# Mutating a minibinder against 3-oxoacyl-[acyl-carrier-protein] reductase

An aspartate stood out among the isoleucines, alanines and valines of one helix in the target, 3-oxoacyl-[acyl-carrier-protein] reductase. A 68-residue minibinder laid its own helix against that surface and paired its first strand with a target strand. Structures were computed, not measured, and every verdict on binding was a prediction from the modelled interface.

Target: MRENDYGRIGKISSIAGKEGNAGMLAYSASKAAVIGLTKSIGKEYAETGITCNALCPAVVRTQMVDDMPAEQVKYMTDKIPMKRCGTIDEIAAMVVFMCDPETSFTTGFCFDATGGRSVY

Starting binder: QYFDDDDFLFVRYGPPNPSGRRIIDVEFAGRRATVPVDDSGRPLRARLYEIILAFFRELDAELARARQ

In silico complex, binder last:
């Protein structure tokens, strides 16, 4: 990539990639790999106009979550300090911020959208 | 999970056209759209948001149908 090129790479990771999640071995491993990949790309492209960042959501309200029993949803959201799922709108808003031309000094970083669940 | 490991969002600038402006594209999970720009050639944030939101909602609906 050329120094004057402009680009934004956004990757979707997960809180499972930071904490691990019992019963989700392959998923947790793959999401952890996204975090490591993001950091490496950020360093490799640092002298270009391209940034690469990841977003780590916790539970996001999707059709799958809407189809779950309310008791199961509560079990998942009890782990989230804000006590609710994030929304697709909230995730999209974070991605727009990550891709904004003025978000130019952040690269190789994993943003959290976890309702306070992530501490690192 | 609704986003797998290969779901990358890309915002790309193409070469300048004869007017000196660049075409700005966003791509996610095989979906692509051109991003409208302001007078200085910067992506219009509200329109980028609408595009990304539509991509996410379309993927969610697609995954829901695949579970059926």
């Amino acid at each position: 990539m050329r120094e004057n090129d402009y680009g934004r790479i956004g990757k979707i990771s997960s809180i499972a990639g930071k904490e691990g999640n019992a019963g989700m071995l392959a998923y947790s491993a793959s999401k952890a790999a996204v975090i490591g990949l993001t950091k490496s790309i950020g360093k490799e492209y640092a002298e270009t106009g391209i940034t690469c960042n990841a977003l780590c959501p916790a539970v996001v309200r999707t059709q799958m979550v809407d189809d779950m029993p309310a008791e199961q949803v509560k079990y998942m959201t009890d782990k989230i300090p804000m006590k609710r799922c994030g929304t697709i709108d909230e995730i999209a808003a974070m991605v727009v911020f990550m891709c904004d031309p003025e978000t130019s000094f952040t690269t190789g970083f994993c943003f959290d959208a976890t309702g306070g669940r992530s501490v690192y | 999970q609704y986003f797998d490991d290969d779901d990358f969002l890309f915002v790309r600038y193409g070469p300048p056209n004869p007017s000196g402006r660049r075409i700005i594209d966003v791509e996610f999970a095989g979906r692509r759209a051109t991003v409208p720009v302001d007078d200085s050639g910067r992506p219009l944030r509200a329109r980028l948001y609408e595009i990304i939101l539509a991509f996410f909602r379309e993927l969610d609906a697609e995954l829901a149908r695949a579970r059926q």

## L53F+D60V+A64Q

L53F+D60V+A64Q scored far below the starting design. On the binder helix, F53 traded target I88 for A93, V60 could not keep the aspartate's hydrogen bond to the target Q63 backbone, and Q64 still touched Q63. Binder Y49 also lost its hydrogen bond to target D89. Either polar loss may have contributed.

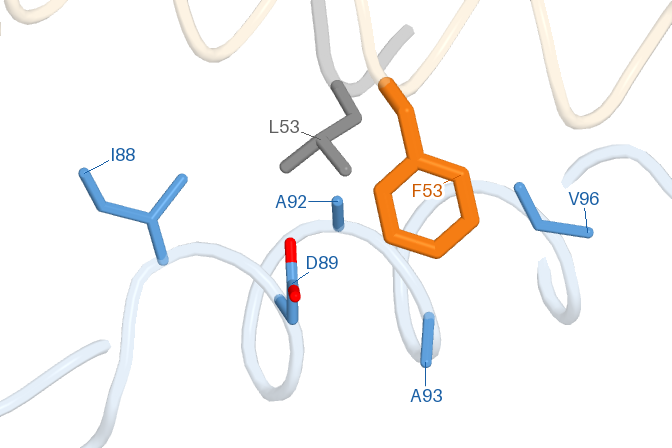
L53F is shown with the old side chain gray, the new one orange, and target I88, D89, A92, A93 and V96 blue. Each close-up shows one of several predicted models, with close polar atoms joined by dashes; the discussion ignores those that don't recur across predictions.

## L9V

L9V scored above the starting design and was carried forward. Like leucine, this strand valine made a backbone hydrogen bond with target G10 and rested against target V95. The unchanged contacts did not explain the gain, though valine's preference for strands may have helped.

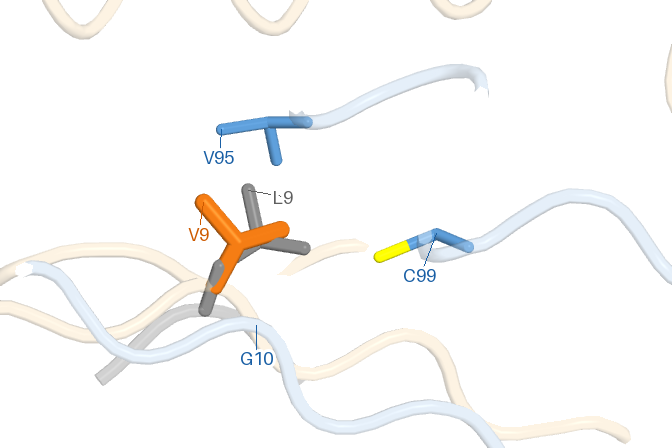
L9V is shown with target G10, V95 and C99.

## F8L+V9I+D60Q

F8L+V9I+D60Q scored below the best design so far. In the binder strand, L8 kept target K11 but lost target I9, while the isoleucine at position 9 preserved the pairing. On the helix, Q60 retained only target T62, giving up I88 and the Q63 hydrogen bond.

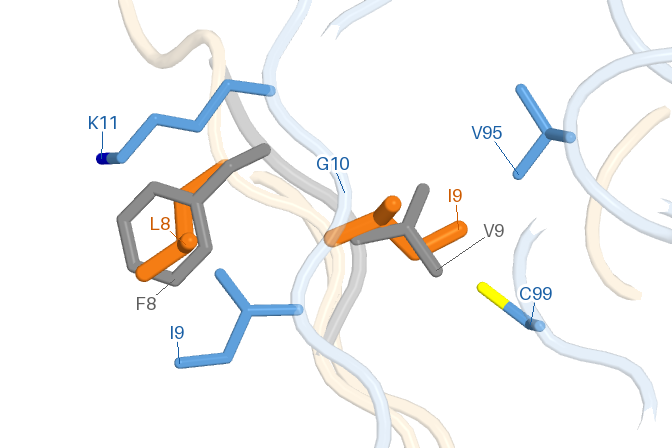
V9I and F8L appear beside target I9, G10, K11 and V95.

## L48F+D60A+A64E

With L48F+D60A+A64E, the candidate scored far below the L9V design. Binder F48 added contact with target C99, but A60 lost the Q63 hydrogen bond and only grazed target I88. Binder E64 also brought a negative charge near target D67, a likely repulsion.

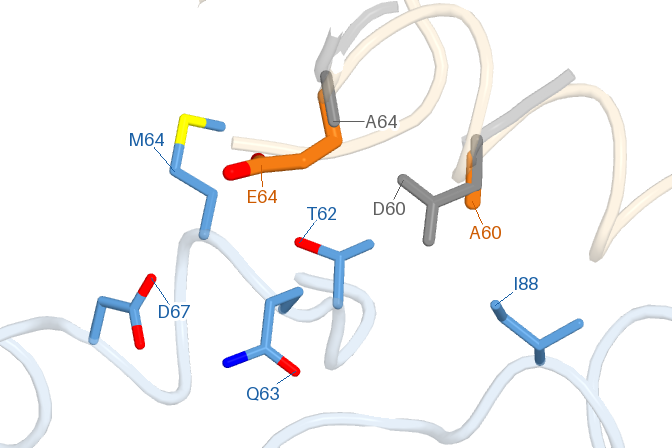
D60A and A64E are shown with target T62, Q63, D67 and I88.

## V9Y

On its own, V9Y scored below the best design so far. The tyrosine left target V95 for I9, and the backbone bond with target G10 passed to binder F8. This suggested that the ring was too large for valine's place and had shifted the strand pairing.

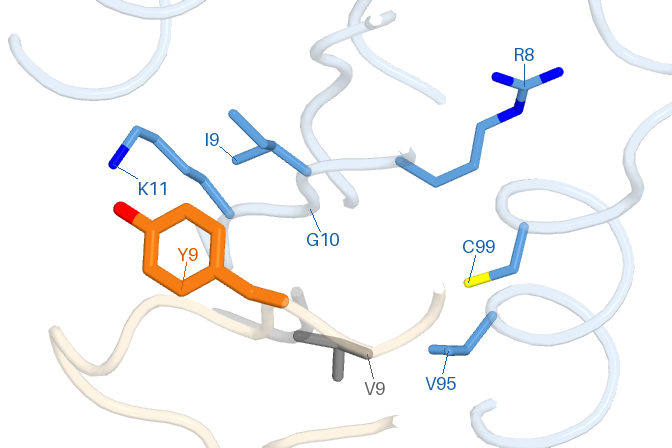
V9Y appears with target I9, G10, K11 and V95.

## D5F

D5F scored about level with the L9V design and was not kept. The binder's loop aspartate had rested against target S30, whereas phenylalanine only brushed S30, K31 and V34, apparently finding nowhere to bury its ring.

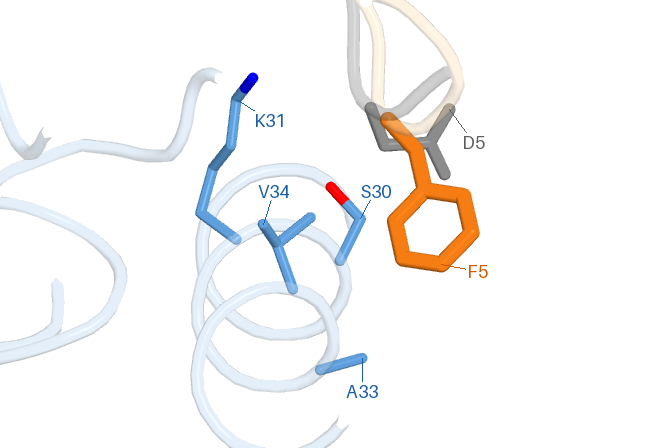
D5F is shown near target S30, K31, A33 and V34.

## F8H+R45N+F56H

F8H+R45N+F56H scored far below the best design so far. The binder could not be placed reliably, so its new contacts were unknown. Previously, its F8 had touched target I9 and K11, its R45 had formed a salt bridge with target D100, and its F56 had covered target I88, I91, A92 and V95. Removing the charge or putting a polar ring on that hydrophobic patch could each have hurt.

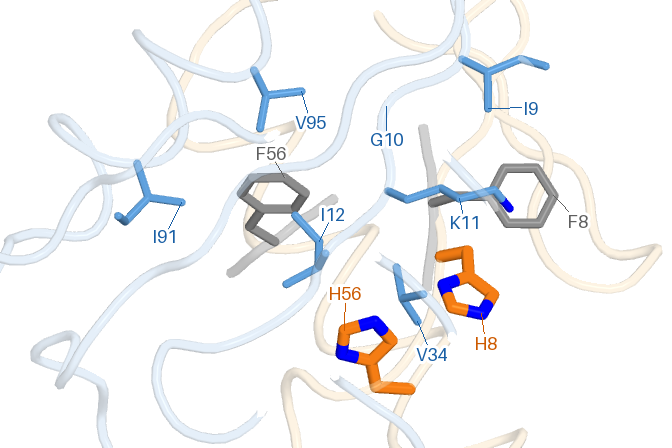
F8H and F56H appear with target I9, K11, I91 and V95.

## F10Y+R12L+R67F

The F10Y+R12L+R67F candidate scored below the L9V design. Binder Y10 kept target I9 but lost R8, and position 12 still only skimmed target Y6. At the end of the binder helix, F67 stayed against target M64 but lost the salt bridge to target D67.

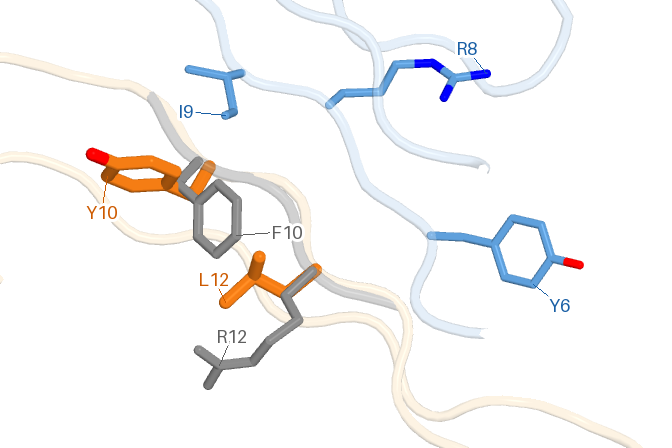
F10Y and R12L are shown with target Y6, R8 and I9.

## R67W

R67W scored below the best design so far. Tryptophan, like phenylalanine before it, retained target M64 but could not pair with target D67. This single mutation suggested that arginine's charge was worth more here than aromatic bulk.

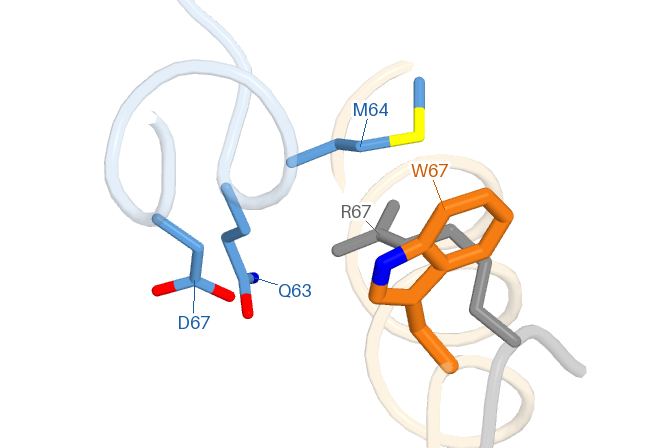
R67W appears beside target Q63, M64 and D67.

## F10H

F10H scored roughly even with the L9V design, which was retained. Histidine held target I9 and lost R8, so the R8 contact seemed to matter little at this strand position.

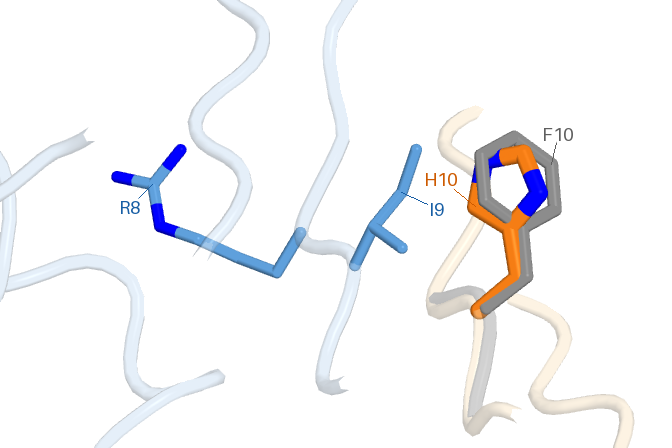
F10H is shown with target R8 and I9.

## L48I

L48I scored far below the best design so far. The helix leucine had leaned on target V96, which isoleucine scarcely reached, and binder Y13 lost its backbone hydrogen bond with target Y6. Branching next to the backbone may have disturbed how the binder's helix and strand sat together.

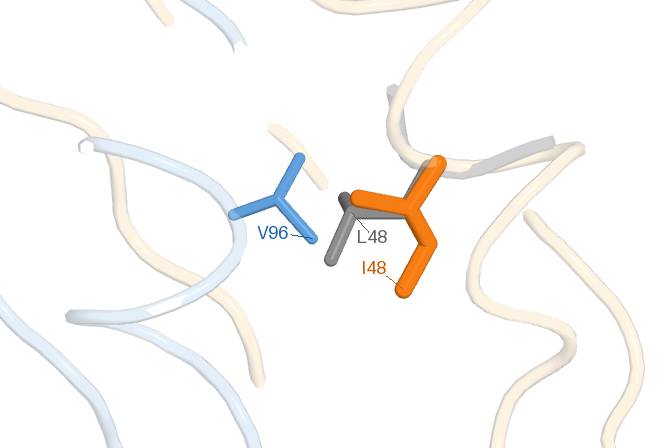
L48I appears next to target V96.

## Y2P+F8S+F55L

Y2P+F8S+F55L scored above the L9V design and became the best design so far. Binder Y2 had only grazed target Y27, whereas P2 settled against target T62. Binder S8 gave up target I9 but hydrogen-bonded to K11, a natural partner for a hydroxyl. Position 55 had no lasting target contact before or after.

Binder F3 also gained target V60 and I91, and binder D4 gained Y27. The N-terminal loop therefore seemed better seated, though no single mutation could take the credit.

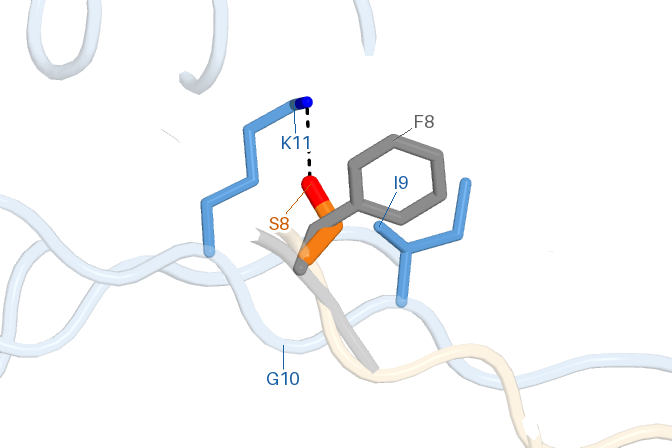
F8S is shown with target I9, G10 and K11.

## G14K+L44I+Y49F

G14K+L44I+Y49F scored below the new best design. Binder F49 still covered target A92, A93 and V96, but without a hydroxyl it lost the hydrogen bond to D89. Binder I44 let go of target P101, and K14 in the binder loop found no stable partner. Nearby, binder P15 and P16 lost target D5 and E3.

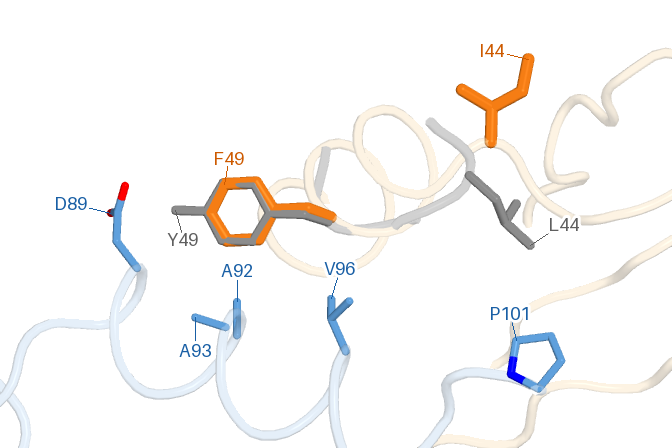
Y49F and L44I appear with target D89, A92, V96 and P101.

## D7N+E27R+L44I

Together, D7N+E27R+L44I scored below the best design so far. Binder position 7 remained on the fringe of target K11 and I12, and position 27 stayed off the interface. Binder I44 again lost target P101, as did binder Y13, making L44I a plausible but unisolated cause.

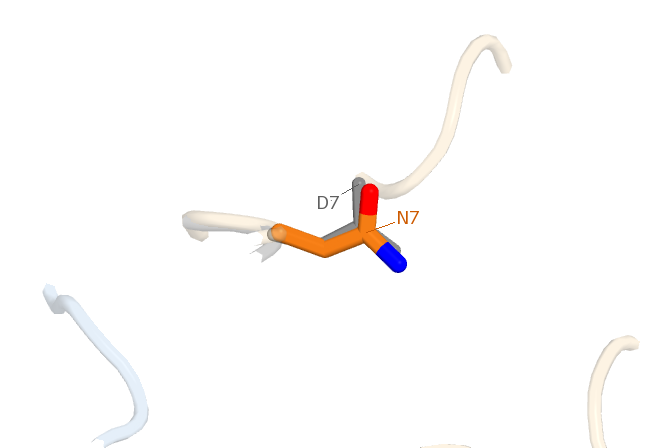
D7N is shown with no target residue close enough to draw.

## P15S+G41P+L63E

The candidate carrying P15S+G41P+L63E scored far below the best design so far. Binder S15 replaced proline's packing against target D5 with hydrogen bonds, while binder P16 lost target E3. Positions 41 and 63 had no persistent target contacts either way, so the contacts did not readily explain so large a drop.

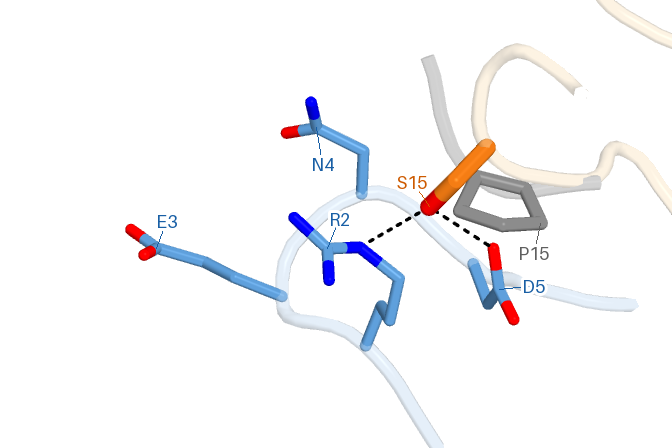
P15S appears beside target R2, E3, N4 and D5.

## D5N+F10E+Y49H

D5N+F10E+Y49H scored below the best design so far. Binder N5 kept its backbone bond to target K31, and binder E10 still touched target I9. Binder H49 preserved the hydrogen bond to target D89 but lost A92 and A93, hinting that tyrosine's larger ring mattered alongside its hydroxyl. Several binder loop contacts with the target's N-terminus also disappeared.

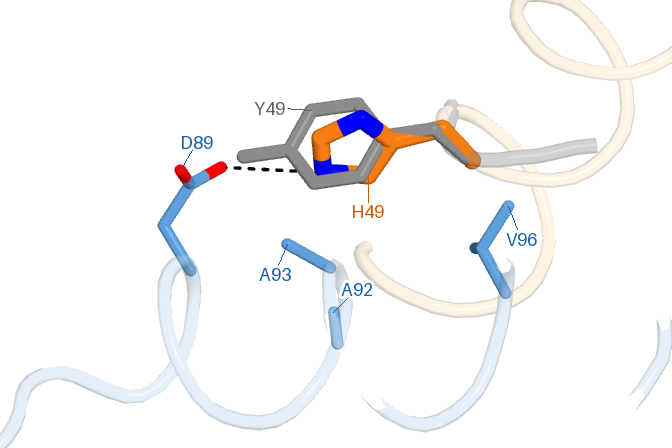
Y49H is shown with target D89, A92, A93 and V96.

## S8F+G14R+P16V

With S8F+G14R+P16V, the binder scored far below the best design so far. Restoring F8 removed the hydrogen bond to target K11. In the loop, R14 found no stable partner and V16 lost proline's contact with target E3. The glycine and proline may have maintained a turn that suited the target's N-terminus.

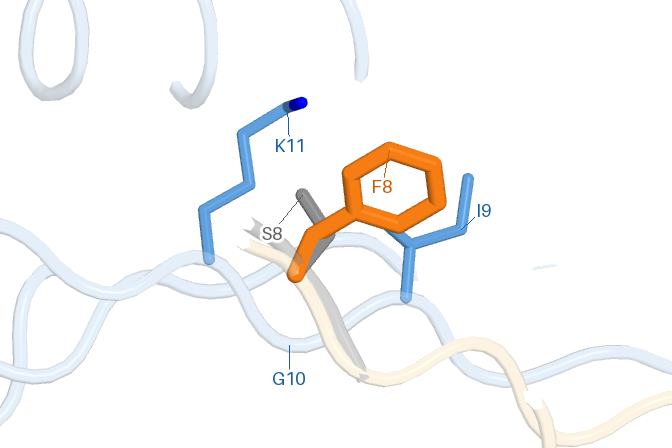
S8F appears with target I9, G10 and K11.

## V9K+L48V+D60T

V9K+L48V+D60T scored far below the best design so far, and the binder adopted a different pose. Its K9 lost target G10 and V95, consistent with a charge fitting poorly at a hydrophobic position. Its V48 now met target A92, V95 and V96, and its T60 met target M64 instead of T62, Q63 and I88, probably reflecting the overall shift.

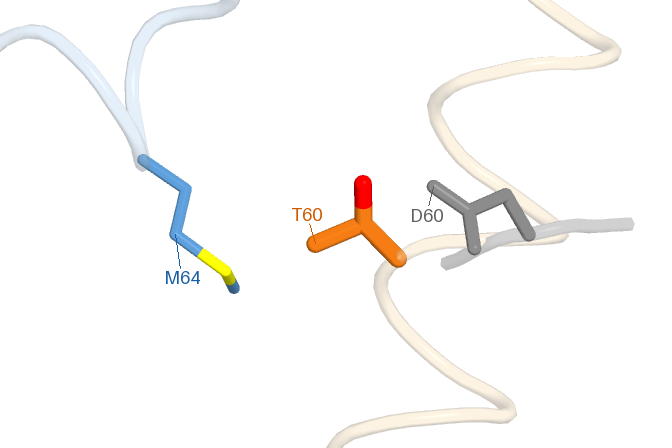
D60T is shown near target M64, with the old binder laid onto the new pose.

## V9I+L44I+R57A

V9I+L44I+R57A scored far below the best design so far. Binder I9 kept the strand pairing and added target I12, but binder I44 again lost target P101. On the helix, A57 removed the salt bridge to target D89, which may have deepened the drop.

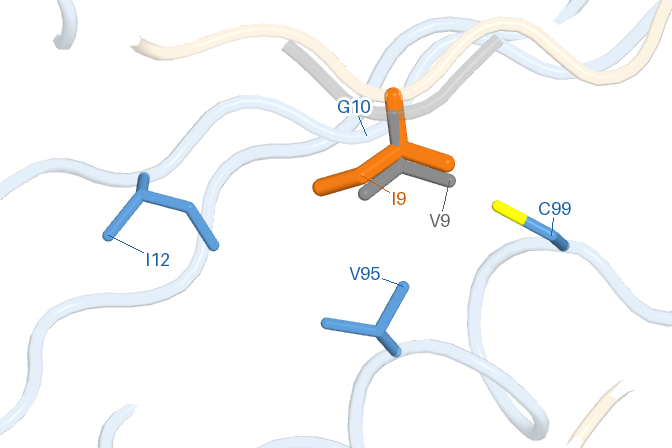
V9I appears with target G10, I12, V95 and C99.

## L9V+Y2P+F8S+F55L

The best design overall carried L9V+Y2P+F8S+F55L. It scored far above the start, with a confidently predicted interface.

Final binder: QPFDDDDSVFVRYGPPNPSGRRIIDVEFAGRRATVPVDDSGRPLRARLYEIILALFRELDAELARARQ

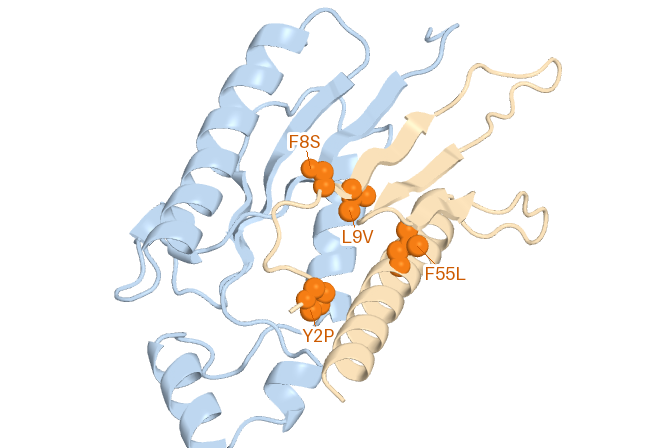
The final complex is shown with the target pale blue, the binder pale orange and the mutated side chains as orange spheres.

## What the predictions favored

Along the target strand, the predictions favored backbone pairing through binder V9, V11 and Y13, with compact, hydrophobic valine at position 9. The best design also had serine at 8 facing target K11, and P2 and F3 fitting against target T62, V60 and I91, although that arrangement arose from combined mutations.

On the binder helix, they favored leucine at 48 and apparently at 44, with hydrophobic I52, L53 and F56 covering the target helix from I88 to V96. Polar partners bordered that patch: binder Y49 and R57 for target D89, binder R45 for target D100, binder D60 for the target Q63 backbone, and binder R67 for target D67.

Single mutations argued against tyrosine at binder position 9, isoleucine at 48 and tryptophan at 67. Combined mutations argued, less directly, against a charge at 9, a polar ring at 56, an acid at 64, and replacing binder Y49, D60 or the G14–P16 loop.